Q: The target is the ribonuclease VapC from a Betaproteobacteria bacterium: MPGELVVDSGFLIGLFDETDPLHSRCRDFLRDYRGRFLTTEAVLTEALALLSHVQQSRCLDWLGDAAQAGLLIVDREPVDFRAVEKLARKYADQPMDFADASVVLLAHRSGIREILTADRRDFAVYRISGRTRFIDILAGDQ

The starting minibinder is: MKSRREREEEKRREIKEILEEGREALKKGEIGSEQVQAAFLTLLADDEVSDEIKELIRKAKEMSDEEVIRRLDEILEEM

Computed backbone of the complex, before any changes:
Amino acid sequence: MPGELVVDSGFLIGLFDETDPLHSRCRDFLRDYRGRFLTTEAVLTEALALLSHVQQSRCLDWLGDAAQAGLLIVDREPVDFRAVEKLARKYADQPMDFADASVVLLAHRSGIREILTADRRDFAVYRISGRTRFIDILAGDQ
Amino acid sequence: MKSRREREEEKRREIKEILEEGREALKKGEIGSEQVQAAFLTLLADDEVSDEIKELIRKAKEMSDEEVIRRLDEILEEM
Repeated sequence: MPGELVVDSGFLIGLFDETDPLHSRCRDFLRDYRGRFLTTEAVLTEALALLSHVQQSRCLDWLGDAAQAGLLIVDREPVDFRAVEKLARKYADQPMDFADASVVLLAHRSGIREILTADRRDFAVYRISGRTRFIDILAGDQ
Repeated sequence: MKSRREREEEKRREIKEILEEGREALKKGEIGSEQVQAAFLTLLADDEVSDEIKELIRKAKEMSDEEVIRRLDEILEEM
């Protein structure tokens, strides 16, 4: 298992929404993983907006617990809006929301390719740089 | 198809198994009390885990290994 990995909103939603098809897989992954989670404020904002009020409270408590344990790193780099615009143009046929773009840019800056995502189709298409692919941790492929 | 009661019992059994694994890891010195919060992060995400258990996990870093083991023994005996 990797020491660090990038998290998108789909993992957080899957973890805290028991009706999500990925709920059991997110929970089982968390049981065994001991490394750090990297994410962006855009991802956190999107995930919290899609959760119920009860789920938001639980998610915020857990994020605090992960941070206190030294396992959560939230990217603090200023947004490169021109880089986001270039990504959106590059992927016009597989539209990228702002949170997706933030994840791609985080992976590029950090050099981390491993991702926890529910958007398997999208992240299979996106590239971190040149031909560098994401490694979809929950999919278990390749 | 599992009934509601069967699903609740399975969840309780899973929580108990995770707690037992952590207790054994502490006894073997594979983790220390300061690593308990990280080791049980999945239980902290679970709304069926009692507040008592979550509080123990959050405070474990301020406790000795032996104190955490003793508290886990007490909790597991009641489960």

All structures here are models, so every effect on binding is a prediction, not a measurement.

With that binder as the baseline, what does the replacement L41A do?

A: It makes a much poorer predicted binder. In the binder's second helix, Leu41 lies against the target's Leu30, Trp62, Asp65 and Ala66. With alanine, the complex cannot be modelled reliably, probably because a methyl group leaves this largely hydrophobic patch unfilled.

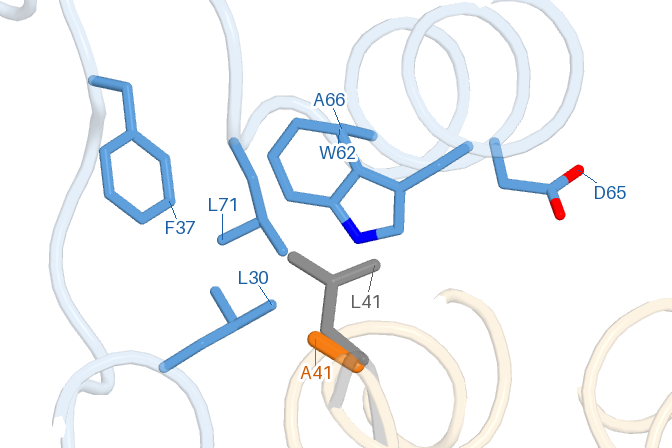
L41A near the target's Leu30, Trp62 and Ala66, with the old side chain gray, the new one orange and target residues blue. Throughout, dashed lines are the polar contacts of just the one model drawn; some don't hold up in repeat predictions, and the text doesn't count them.

Q: What about D46E, in the loop after that helix?

A: Predicted binding is essentially unchanged. Asp46 has no consistent partner, while the longer glutamate forms a salt bridge with the target's Arg27. That exposed pairing seems to add little, and the baseline keeps aspartate.

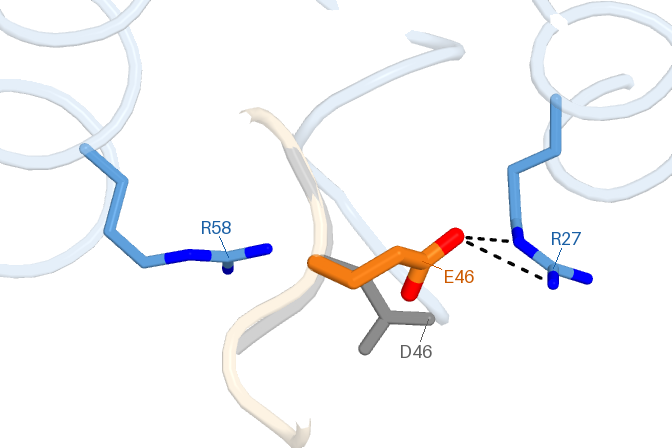
D46E with the target's Arg27 and Arg58.

Q: How do E21K and R58K fare together?

A: The pair is expected to hurt. In the binder's first helix, Glu21 has a salt bridge to the target's Arg31, which lysine loses. In its third helix, Lys58 preserves the arginine's pairing with the target's Asp65 and adds Asp61. The charge reversal is the likelier culprit, though neither replacement is tried alone.

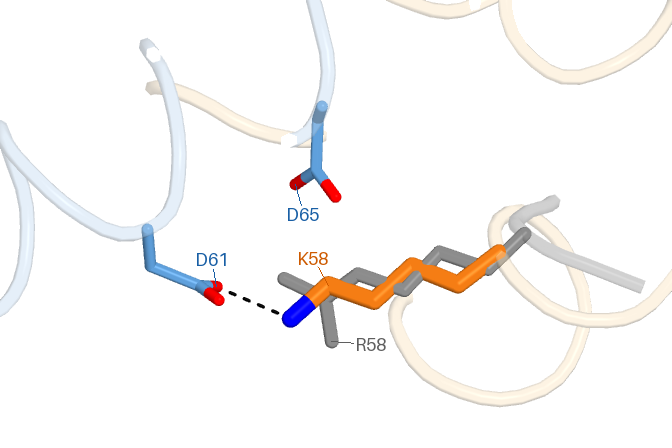
R58K with the target's Asp61 and Asp65.

Q: And I18T with L41F?

A: This variant is predicted to bind far more weakly. The binder's Ile18 normally rests against the target's Arg31, but no dependable arrangement emerges here. Threonine offers less nonpolar surface, and a rigid phenylalanine may fit poorly beside the target's Trp62; either could be responsible.

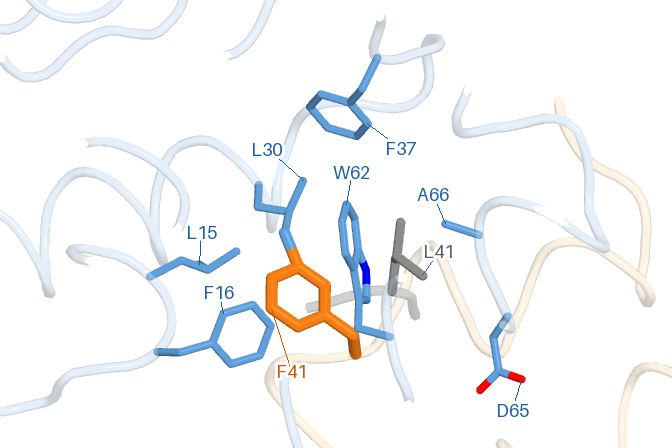
L41F with the target's Leu30, Phe37 and Trp62.

Q: What happens with A45F?

A: The result is a much poorer predicted binder. Ala45, late in the binder's second helix, nestles against the target's Leu15, Phe16 and Trp62. Phenylalanine leaves the binder's placement uncertain, suggesting too little room for a ring, however hydrophobic.

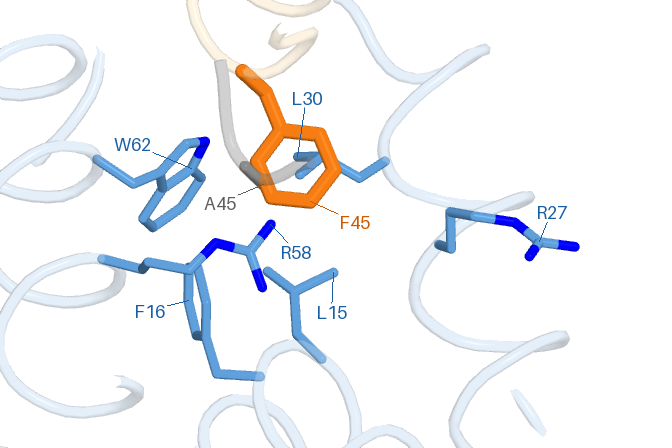
A45F with the target's Leu15, Phe16 and Trp62.

Q: Suppose the replacements are A45R and R58Q?

A: They are expected to hurt badly, and the modelled complex is unreliable. Arginine brings bulk and charge to Ala45's hydrophobic niche, while glutamine cannot keep the binder's salt bridge to the target's Asp65. Both may contribute.

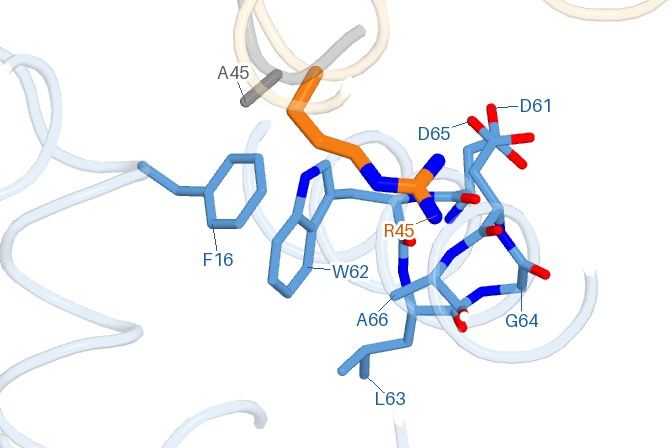
A45R, with the variant laid onto the earlier design's pose, near the target's Phe16, Trp62 and Asp65.

Q: What comes of K11F with A38M?

A: Predicted binding is far weaker, with no trustworthy placement. Phenylalanine removes the positive charge of the binder's Lys11, in the first helix, from near the target's Arg27, which might seem useful. But the binder's Ala38 sits against the target's Leu71, where methionine may be too large. Their effects cannot be separated.

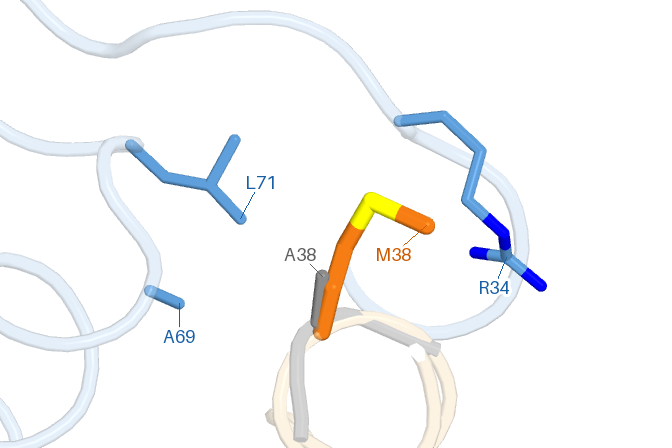
A38M with the target's Arg34, Ala69 and Leu71.

Q: Next is L44N, in the second helix.

A: That is a poorer predicted binder. Leu44 leans against the target's Asp65; asparagine keeps the contact and adds a hydrogen bond. The bond may not repay the loss of leucine's nonpolar surface and stronger preference for helices. The baseline is still the starting design.

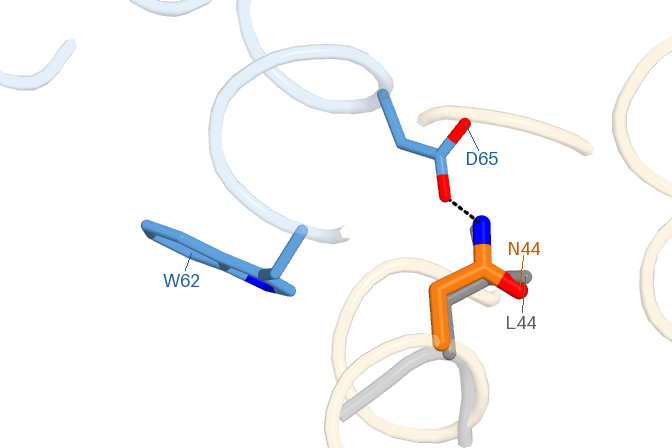
L44N with the target's Trp62 and Asp65.

Q: What does D47W do in the loop?

A: It is predicted to bind more tightly. The binder's Asp47 touches the target's Arg58 but lies near the like-charged Glu18. Tryptophan contacts both, plus the target's Phe16. Trading repulsion for a broad ring plausibly explains the gain, even though the binder's Glu48 now approaches Glu18. D47W joins the baseline.

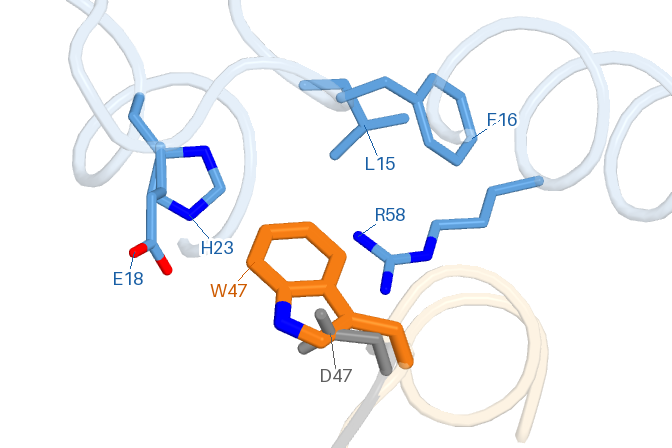
D47W with the target's Phe16, Glu18 and Arg58.

Q: On that baseline, how does L44R fare?

A: It is expected to hurt greatly. Arginine could in principle pair with the target's Asp65, which Leu44 touches, yet no convincing complex forms. As with asparagine, a polar partner for that aspartate seems a poor substitute for leucine.

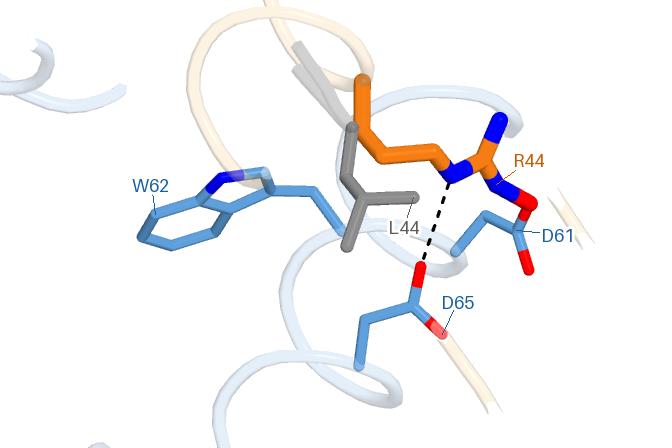
L44R with the target's Asp61, Trp62 and Asp65.

Q: And K61T, in the third helix?

A: This is a far poorer predicted binder. Lys61 only grazes the target's Gln68, and threonine makes no lasting contact. The binder's Gln37 also loses its hydrogen bond to Gln68, while its Lys11 gains a salt bridge to the target's Glu18. These modest changes do not explain so large a drop.

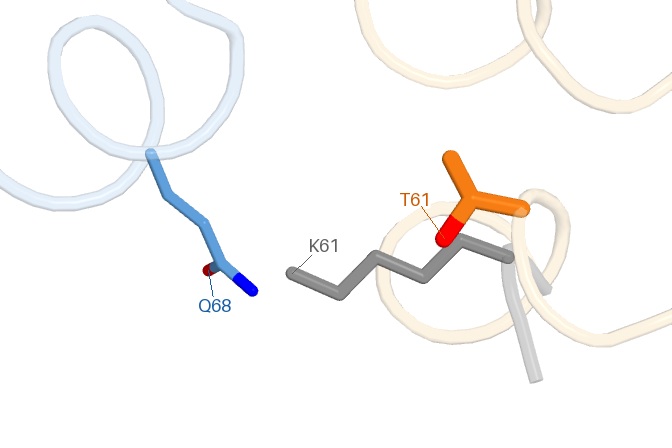
K61T with the target's Gln68.

Q: What about L41N with T42Y?

A: Together they are predicted to bind much more weakly, leaving the docking uncertain. Asparagine puts a polar group into Leu41's hydrophobic seat, and tyrosine may crowd the target's Leu30 and Arg31, which the binder's Thr42 touches. Either could disrupt the fit.

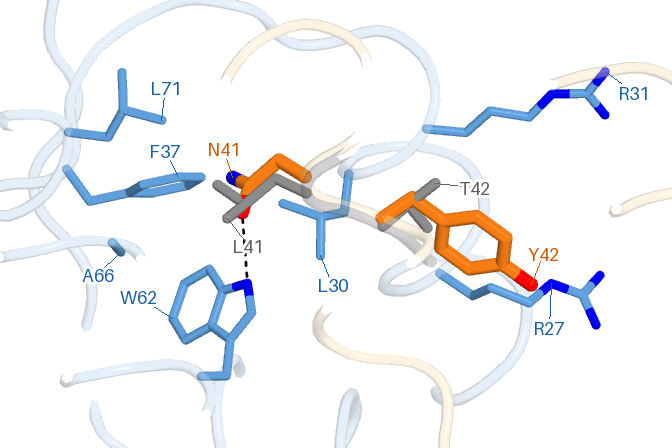
L41N and T42Y with the target's Leu30, Arg31 and Trp62.

Q: How do A38S and A45Y turn out?

A: They make a much poorer predicted binder. Ser38 still touches the target's Leu71. Tyr45 keeps alanine's neighbours, reaches the target's Arg27 and Leu30, and hydrogen-bonds to its Leu15 backbone. However, the binder's Ile18 and Glu21 lose the target's Arg31, which Glu14 picks up, and Leu41 loses its backbone hydrogen bond to the target's Trp62. The ring may wedge the surfaces apart, though serine could share the blame.

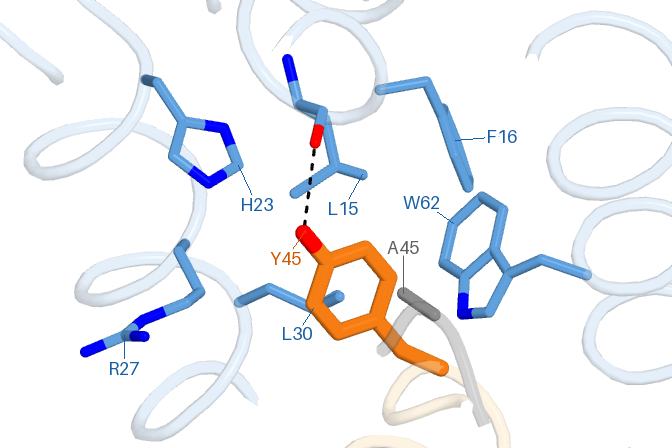
A45Y with the target's Leu15, Phe16, Leu30 and Trp62.

Q: What about L41M with T42L?

A: This pair is expected to help. Met41 retains the target's Leu30, Trp62 and Ala66, and exchanges Asp65 for Leu71. Leu42 keeps threonine's contacts with the target's Leu30 and Arg31 and adds Arg27. Flexible methionine and greasier leucine probably cover the patch more fully, but neither can be credited alone. Both enter the baseline.

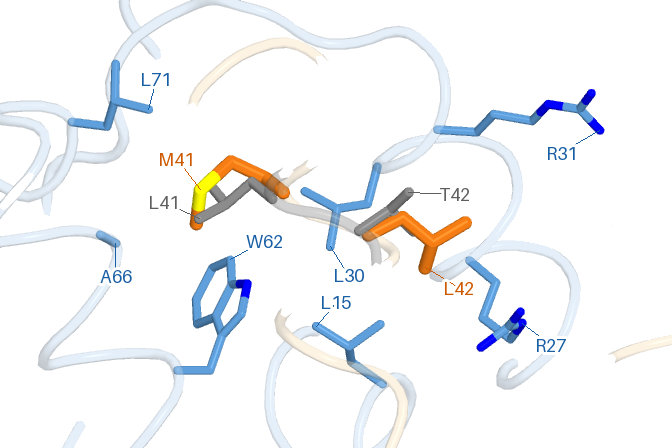
L41M and T42L with the target's Arg27, Leu30, Trp62 and Leu71.

Q: What follows from A39Q and S50P?

A: A better predicted binder. In the second helix, Ala39 merely touches the target's Arg34, whereas glutamine hydrogen-bonds to it. The binder's Ala38 also meets Arg34, and its Lys61 bonds to the target's Gln68 backbone, while its Lys11 loses contacts with the target's His23 and Arg27. Neither serine nor proline at binder position 50 holds the target, but proline may stiffen the loop. Both are carried forward, their shares unknown.

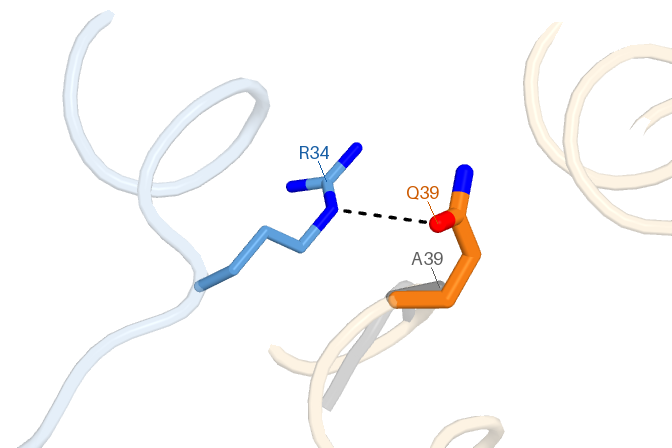
A39Q with the target's Arg34.

Q: And E21T with L44Y?

A: The variant is predicted to bind far more weakly. Thr21 loses the salt bridge to the target's Arg31. Tyr44 spreads across the target's Asp61, Trp62 and Asp65, hydrogen-bonding to the last. The binder shifts, separating its Glu14 from the target's Arg27 and its Ile18 from Arg31. The extra contacts seem to come at the first helix's expense, though either replacement could be the cause.

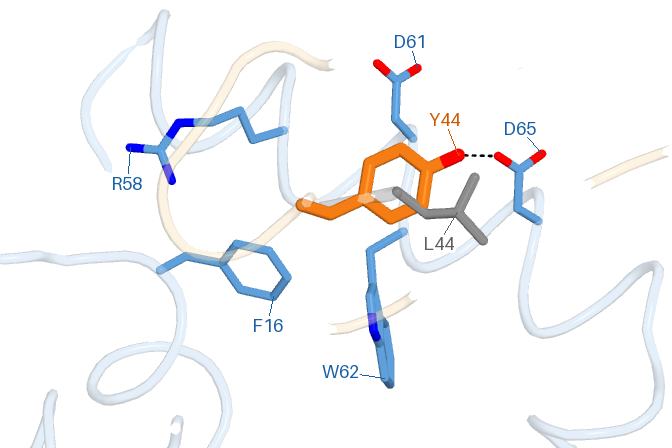
L44Y, with the old binder laid onto the new pose, near the target's Asp61, Trp62 and Asp65.

Q: Which design is best overall?

A: The baseline carrying A39Q, L41M, T42L, D47W and S50P is a far better predicted binder than the start, with a confidently modelled interface.

Its sequence is: MKSRREREEEKRREIKEILEEGREALKKGEIGSEQVQAQFMLLLADWEVPDEIKELIRKAKEMSDEEVIRRLDEILEEM

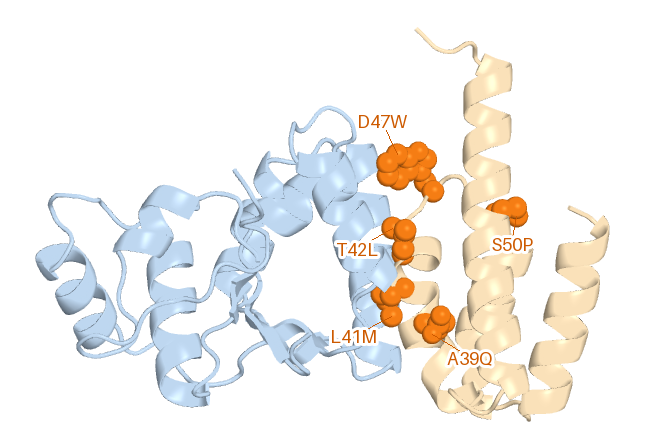
The final complex, with the target pale blue, the binder pale orange and side chains that differ from the start as orange spheres.

Q: What does this target want from a binder?

A: The predictions favor a closely fitted second helix over the target's Leu15, Phe16, Leu30, Trp62 and Leu71. That means nonring hydrophobic side chains at binder positions 41 and 42, best as methionine and leucine together, with leucine at 44 and small alanines at 38 and 45.

Around that core, they favor tryptophan at binder position 47, against the target's Glu18 and Arg58, and Gln39 facing its Arg34, accompanied by Pro50 in the loop. The best model also keeps the binder's Glu14 and Glu21 paired with the target's Arg27 and Arg31, Ile18 against Arg31, Arg58 paired with Asp65, and Gln37 and Lys61 bonded to Gln68.

They argue against shrinking position 41, enlarging 45, putting polar side chains at 44 or swapping Lys61 for threonine. More tentatively, since these changes come only in pairs, avoid rings at 41 and 42 and losing the acid at 21. An added hydrogen bond or salt bridge does not by itself promise tighter predicted binding.